The binder covers a patch of helix, strand and loop on an SCP domain-containing protein from Tenacibaculum. It is a 121-residue nanobody, numbered sequentially along its chain rather than by an antibody convention. All structures and outcomes here are computed predictions about the interface, not measurements.

Target: MFSKKHFLILLIAFSFLSCGDNSTDEIEDLENKSITQEVHQLVNEHRATIGKSALTFNNQISEMALEHTKYMINKGKISHDNFDARFAQVRALVNAMSFAENVASKQNSAQEVVTGWLNSAGHRANIEGDYTHTGIGVLKNASGNYYFTQLFYSK

Starting binder: QVQLVESGGGMVQPGGSLRLSCAASGFTVIEYDMSWVRRAPGKGPEWVSYISAGRGNTDYADSVKGRFTISRDNAKNTLYLQMNSLKPEDTALYYCARKRRGYGSIVIDIWGQGTQVTVSS

The predicted pose of the binder on its target:
């Protein structure tokens, strides 16, 4: 809950004497990557409990998810805008047979977002669906609120 | 057995028109958001048009606005794309897709194999 953020802040405070002003961006990037990895882990843990195969994390699809997360932050609310364009791009890249998207904002941890998705029928259906691959994008807005995009596809 | 089958493609001269059809089986078209998507040779994929479940709100990519019209015929359970004033850059494989939309969740769960449109003199 607390350890990684406090640990990184301590390292950056130690560097304060020598390096300069990039420390906040580096801490935030590490936090976003950590939450991304935890979402992936929790989704696959859930899938295992229901006999579904683990989703393979795809970096290209995660970059698409990240771009949509940036879009939602700029818009100030969650949205499925441009979903058809993302589908078309995934179909061209990997000949996807199916494609799904879960979005969320304002949850403060991977556990909160995955629990929230699993308590919502549409989101849970995407997590439990017959997919093979996933990509995840997590970013925090200027007010400190996280936005999440998870994309799912099968070949 | 849910399925989408596109038809109506072919070769046409610049300035011509075509109407694409997307016949649905195993489900009712009006109950779902539906889209047309295309992929041109040597280009990335492009969303073309969308029609919402129920009310039938529509939207179009800027490149086709004013020239293309999405519609559906509920009695025939079929989605259409009327394409007018066709240009060489409209040459592509066109396919339709079914969407399911929730609150913060969305899925493309079926699409067709597509129909080829070729615009050349």
């Amino acid at each position: 809950m607390f350890s990684k953020k406090h640990f990184l802040i301590l390292l950056i405070a130690f560097s304060f004497l020598s390096c300069g002003d990039n420390s906040t961006d580096e801490i935030e990037d590490l936090e976003n990557k950590s939450i991304t990895q935890e979402v992936h882990q929790l989704v696959n843990e859930h899938r295992a409990t229901i006999g579904k195969s683990a989703l393979t994390f795809n970096n290209q699809i995660s970059e698409m998810a990240l771009e949509h997360t940036k879009y939602m932050i700029n818009k100030g609310k969650i949205s499925h805008d441009n979903f058809d364009a993302r589908f078309a791009q995934v179909r061209a890249l990997v000949n996807a047979m199916s494609f799904a998207e879960n979005v969320a904002s304002k949850q403060n941890s991977a556990q909160e977002v995955v629990t929230g998705w699993l308590n919502s029928a549409g989101h849970r259906a995407n997590i439990e669906g017959d997919y093979t691959h996933t990509g995840i994008g997590v970013l925090k807005n200027a007010s400190g609120n996280y936005y999440f995009t998870q994309l799912f596809y099968s070949k | 057995q849910v399925q989408l089958v596109e038809s109506g493609g072919g070769m046409v001269q610049p300035g011509g028109s075509l109407r694409l059809s997307c016949a649905a089986s195993g489900f009712t078209v009006i109950e779902y958001d539906m889209s047309w998507v295309r992929r041109a040779p040597g280009k990335g994929p492009e969303w073309v048009s969308y029609i919402s479940a129920g009310r039938g709100n529509t939207d179009y990519a800027d490149s086709v606005k004013g020239r293309f019209t999405i519609s559906r015929d509920n009695a025939k359970n079929t989605l259409y794309l009327q394409m007018n004033s066709l240009k060489p850059e409209d040459t592509a494989l066109y396919y339709c897709a079914r969407k399911r939309r929730g609150y913060g969740s969305i899925v493309i769960d079926i699409w067709g194999q597509g129909t080829q449109v070729t615009v050349s003199s």

Each variant is built on the current lead, initially the starting binder, and compared with it. Changes carry forward only when a variant takes the lead.

Do K99Y, R101K and V107G, all in CDR3, make a weaker predicted binder?

Result: Stronger, in fact, and this becomes the current lead. Tyr99 keeps Lys99's packing against target Phe83 but gives up its salt bridge to Asp84. Gly107 only grazes target Ala100, where valine packed, and Lys101 makes no steady contact. The pose shifts, bringing framework Trp47 onto target Phe87, Arg91 and Met97. No single change can be credited.

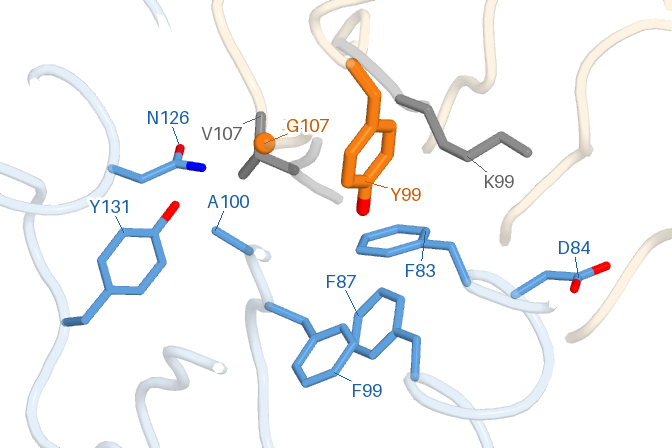
K99Y and V107G near target Phe83, Asp84 and Ala100, with old side chains gray, new ones orange and target residues blue. Here and below, any dashes link polar atoms that lie close in one sampled model; the text goes by what most predictions agree on, which may be fewer bonds.

Will Y50R in CDR2, with G102D and S105F in CDR3, let the binder engage more strongly?

Result: No, far less strongly in the prediction. Arg50 trades tyrosine's packing on target Asp84 and Phe87 for a salt bridge to Asp84. The other changed positions keep their contacts, while binder Arg100 stops packing against target Gly122. The new charge pair may be poor compensation for lost packing.

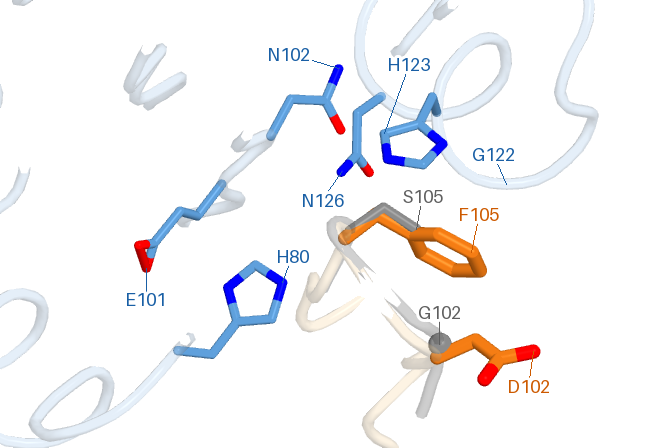
S105F and G102D near target His80, Gly122 and His123.

Which direction does predicted binding move with Y103R in CDR3?

Result: Downward. Tyr103 rests on target Ile78, whereas arginine only brushes target His123, and binder Trp47 and Ile106 lose some packing. An aromatic ring probably suits the nonpolar isoleucine better than a charged group does.

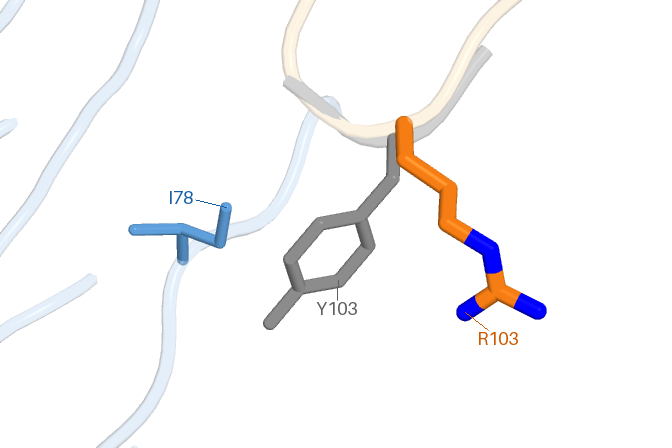
Y103R beside target Ile78.

Would S52R in CDR2 count as an affinity-maturing change?

Result: No, it erodes predicted affinity. Ser52 scarcely reaches target Asp84, and arginine forms a salt bridge with it. The contacts do not explain the loss, though desolvating and ordering arginine may cost more than the bridge returns.

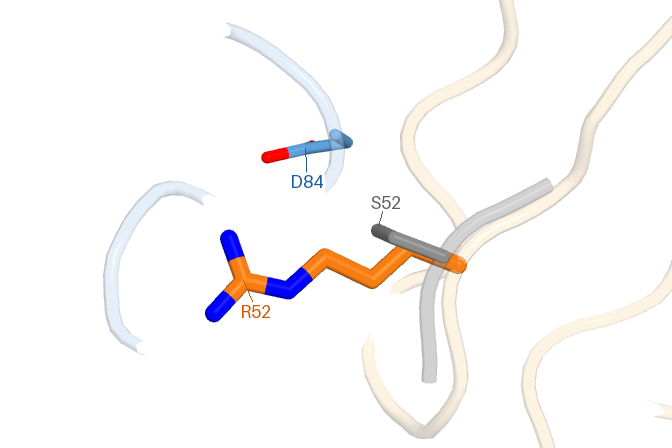
S52R beside target Asp84.

Is the CDR3 variant Y99N, R100L, G104T expected to keep, gain or lose binding?

Result: Likely to lose a great deal, with no reliable pose predicted. In the lead, Tyr99 meets target Phe83, Arg100 hydrogen-bonds to target Gly122 and Asn126, and the Gly104 backbone bonds to target His80, Val103 and His123. Leucine cannot supply arginine's side-chain bonds, and threonine may crowd the glycine's site.

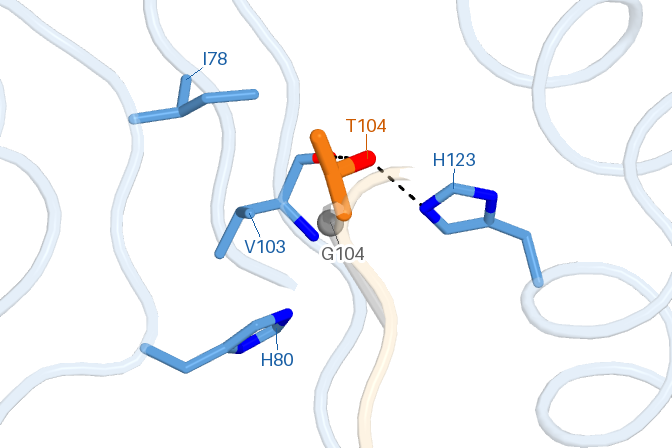
G104T among target His80, Val103 and His123.

Does N57A in CDR2 make a weaker predicted binder?

Result: Yes, a weaker one. Asn57 grazes target Asp84, and alanine has no lasting contact. So faint an interaction hardly explains the drop.

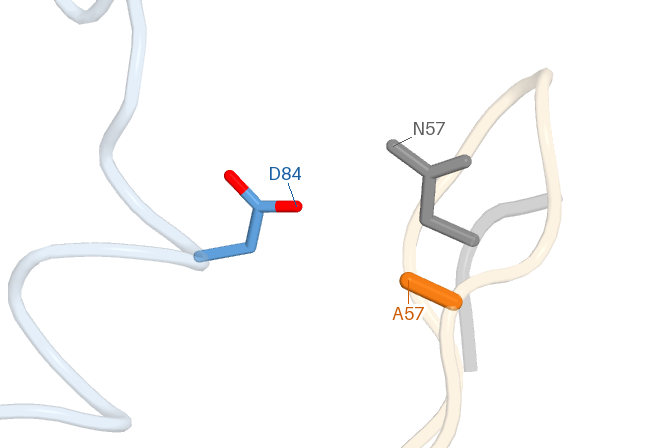
N57A near target Asp84.

Will R100Q, G104N and S105G in CDR3 strengthen predicted engagement?

Result: No, it is far weaker, and the binder's placement is uncertain. The lead's Ser105 lies against target Gly122 and His123, beside the hydrogen bonds made by binder Arg100 and Gly104. Shortening the arginine and moving the glycine may unsettle this arrangement.

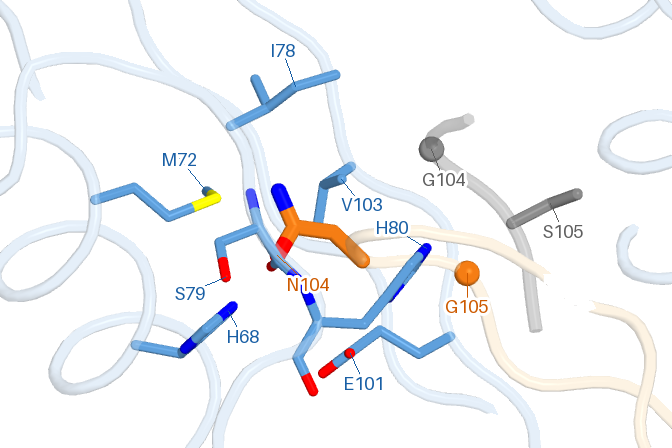
G104N and S105G, laid onto the lead's pose, near target Ile78, His80 and Val103.

Which way does modelled binding move with S52T in CDR2 plus Y99F and G107A in CDR3?

Result: Downward. Thr52 loses a faint contact with target Asp84, the new phenylalanine still meets target Phe83, and Ala107 settles against target Ala100. The pose shifts: binder Pro45 and Ile108 gain packing, but Trp47 leaves target Phe87, Arg91 and Met97, which may outweigh those gains.

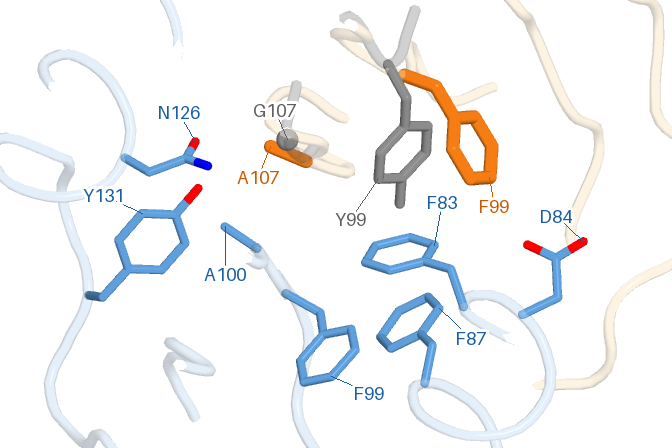
G107A and Y99F near target Phe83, Phe87 and Ala100.

Would D33M in CDR1, with G104L and I106S in CDR3, mature affinity?

Result: No, predicted affinity falls sharply, and no dependable pose emerges. The lead's Ile106 nestles against target His80, Phe83 and Glu101, with backbone bonds to Glu101 and Asn126. Serine probably underfills that site, and leucine may obstruct the close approach of binder Gly104. Binder Asp33 had only marginal contact.

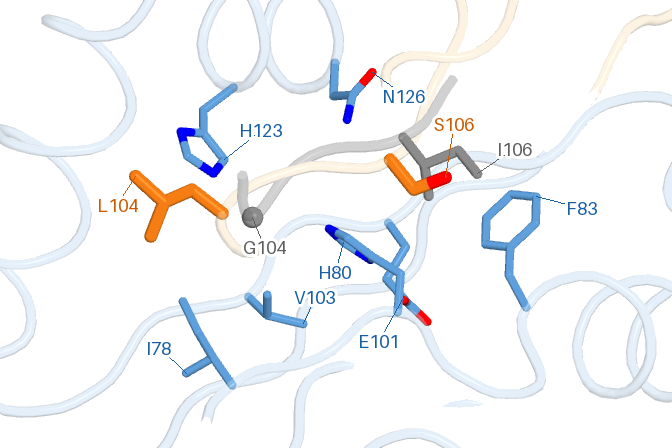
I106S and G104L among target His80, Phe83, Glu101 and His123.

Should Y99L in CDR3 be expected to keep, gain or lose binding?

Result: Likely to lose heavily. Leucine still touches target Phe83, but binder Trp47 loses target Met97 and binder Tyr50 loses target Phe87. This isolated change suggests that tyrosine supports the surrounding interface in a way a smaller, branched side chain cannot.

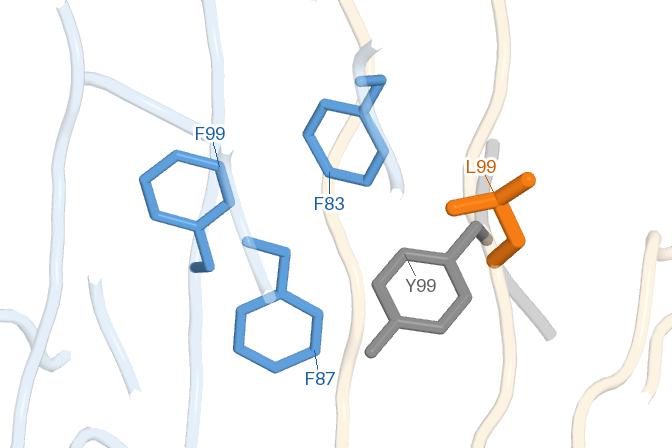
Y99L near target Phe83, Phe87 and Phe99.

Do N57D in CDR2 and Y103P and G107T in CDR3 weaken predicted binding?

Result: Yes, greatly. Asp57 has no steady contact, Pro103 exchanges packing on target Ile78 for a backbone bond to His123, and Thr107 meets target Ala100 and bonds to Asn126. In the shifted pose, binder Tyr99 also bonds to target Asp84. These gains apparently cannot offset the lost packing, including binder Trp47's on target Phe87, Arg91 and Met97.

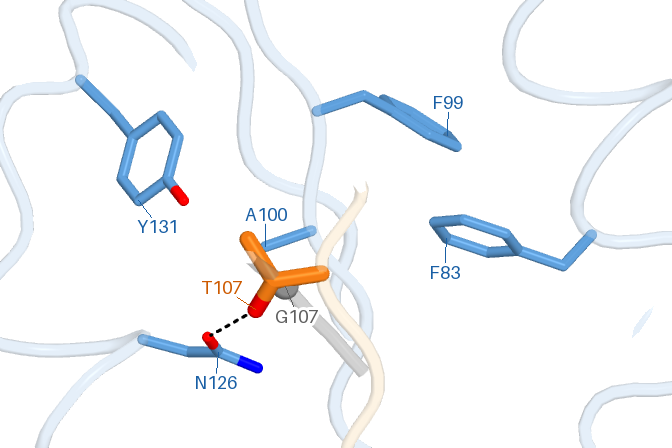
G107T near target Ala100 and Asn126.

Will N57T in CDR2 let the binder engage more strongly?

Result: No, less strongly, as modelled. Threonine loses asparagine's light touch on target Asp84, and binder Trp47 slips off target Phe87. Asparagine seems preferred here, for reasons the contacts leave unclear.

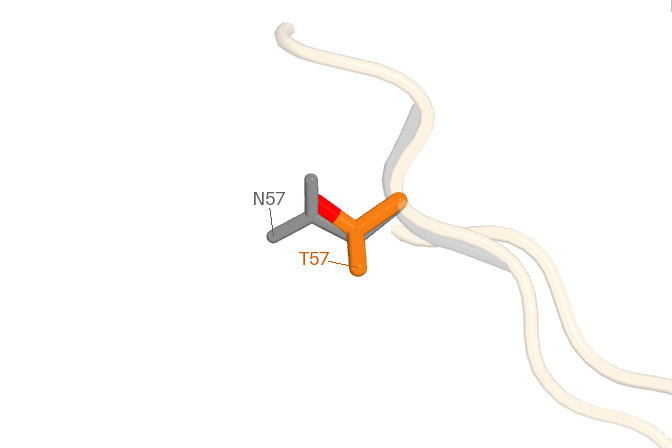
N57T, with the lead laid onto the new pose and no target residue near enough to draw.

Where does predicted binding go with Y99M, I106T and G107I in CDR3?

Result: Steeply downward, without a trustworthy pose. The changes remove the ring facing target Phe83, shrink the side chain against target His80 and Glu101, and add bulk near target Ala100. Any of them could contribute.

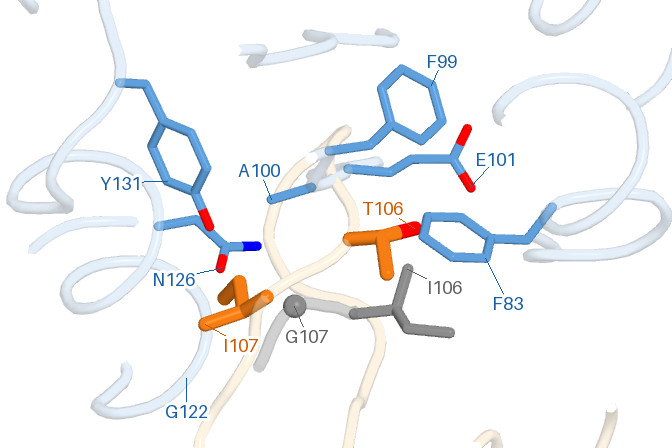
I106T and G107I, laid onto the lead's pose, near target Phe83, Ala100 and Glu101.

Are R100Y, S105G and G107Y in CDR3 affinity-maturing changes?

Result: No, they erode computed affinity severely. Tyr100 loses arginine's hydrogen bonds to target Gly122 and Asn126. Gly105 makes backbone bonds but lacks serine's packing on target Gly122 and His123. Tyr107 now covers target Gly122, Ala125 and Asn126, seemingly a poor substitute.

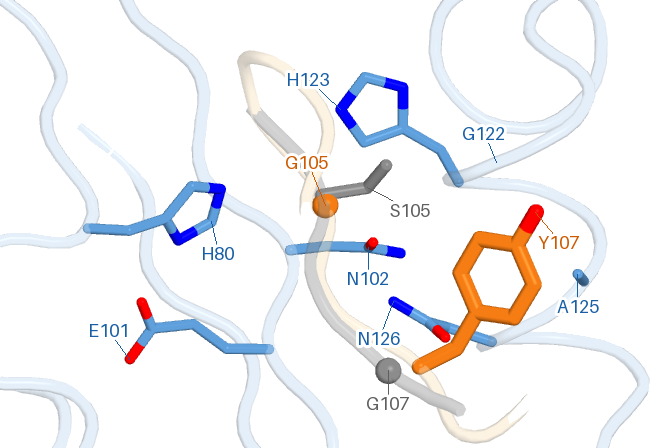
S105G and G107Y near target Gly122, His123, Ala125 and Asn126.

With S52Y in CDR2 and S105K and I106H in CDR3, is binding expected to hold, rise or fall?

Result: Likely to fall far, and the pose is unresolved. Lysine may crowd serine's place against target Gly122 and His123, while polar histidine may fit poorly where isoleucine met target Phe83. The effect of enlarging binder Ser52, near target Asp84, cannot be separated out.

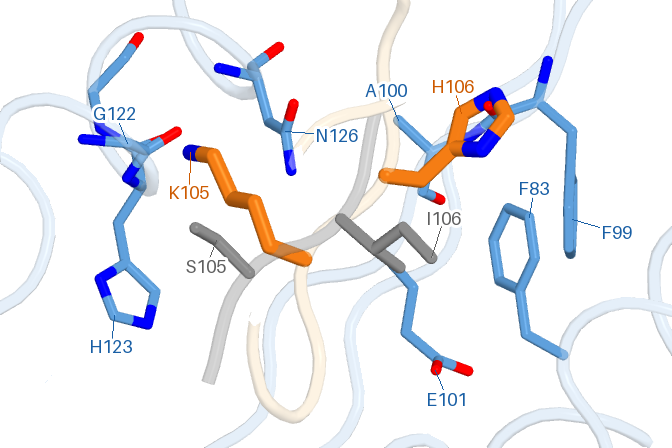
I106H and S105K, laid onto the lead's pose, near target Phe83, Glu101 and His123.

Does D33S in CDR1 make a weaker predicted binder?

Result: No, a stronger one, which becomes the current lead. Asp33 skims target Phe83 and serine has no steady contact, but binder Tyr50 gains a hydrogen bond to target Asp84. The benefit looks indirect, perhaps from removing a negative charge near an aromatic and acidic surface.

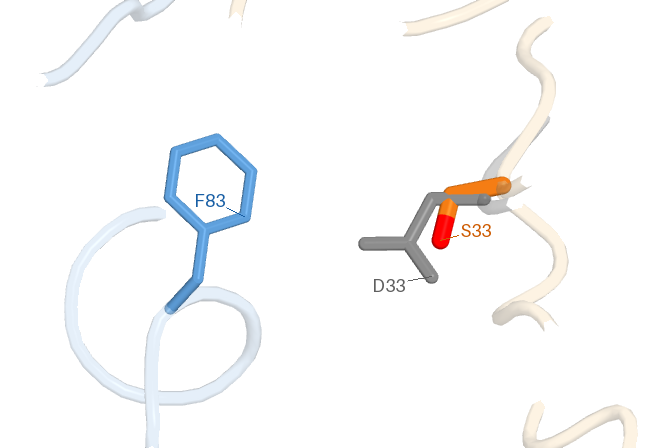
D33S near target Phe83.

Will I108V in CDR3 give stronger predicted engagement?

Result: No, about the same, so the lead keeps Ile108. Both side chains only graze target Tyr131, which probably leaves little to lose by trimming a carbon.

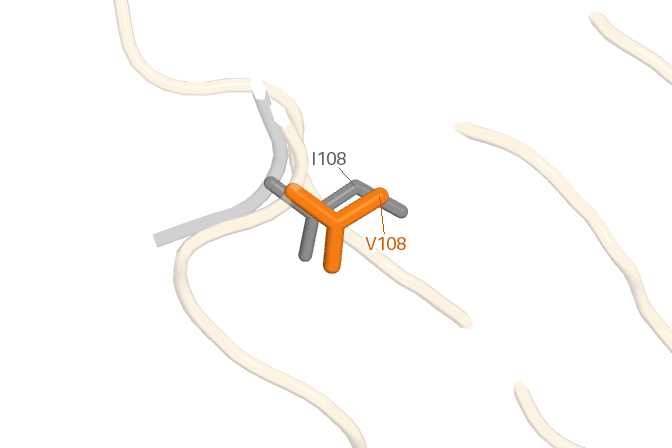
I108V, with no target residue near enough to draw.

Which direction does computed binding move with G102L, Y103M and S105D in CDR3?

Result: Far downward, with no convincing placement on the target. Leucine may restrict the loop near target His80, methionine removes the ring on target Ile78, and aspartate puts charge where serine fitted against target Gly122 and His123. Their separate effects are unknown.

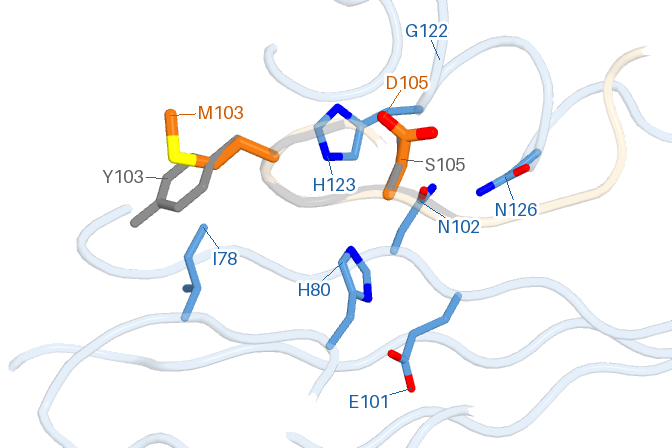
S105D and Y103M near target Ile78, His80 and His123.

The best design carries D33S, K99Y, R101K and V107G. It is predicted to bind far better than the starting binder, with a confidently modelled interface.

Final binder: QVQLVESGGGMVQPGGSLRLSCAASGFTVIEYSMSWVRRAPGKGPEWVSYISAGRGNTDYADSVKGRFTISRDNAKNTLYLQMNSLKPEDTALYYCARYRKGYGSIGIDIWGQGTQVTVSS

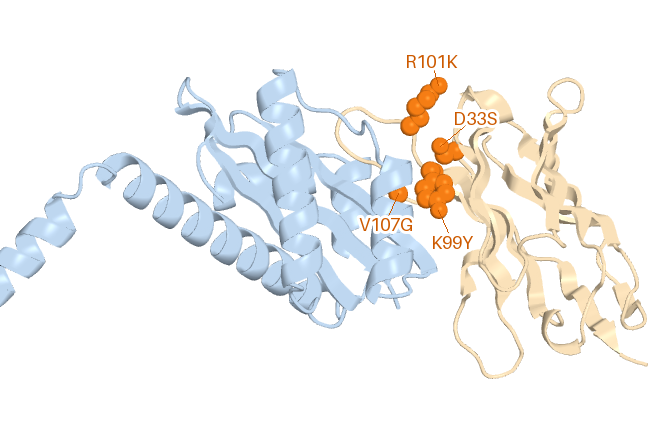
The final complex, with the target pale blue, the binder pale orange and side chains that differ from the start as orange spheres.

The predictions favor a closely fitted CDR3. Binder Gly104 and Ser105 stay small and offer their backbones around target His80 and His123, while hydrophobic Ile106 packs against target His80, Phe83 and Glu101. Binder Arg100 donates hydrogen bonds to target Gly122 and Asn126, and position 107 does best as glycine. These preferences come from combined changes. Single changes support binder Tyr99 against target Phe83 and binder Tyr103 against target Ile78, along with the binder's Ser33 and Asn57.

Outside CDR3, the favored pose sets binder Trp47 on target Phe87, Arg91 and Met97, binder Tyr50 on target Asp84 and Phe87, and binder Asp59 in a salt bridge with target Arg91. The predictions argue against bulk at binder positions 104, 105 and 107, polar replacements for Ile106, and arginine at 50 or 52, even though it pairs with target Asp84.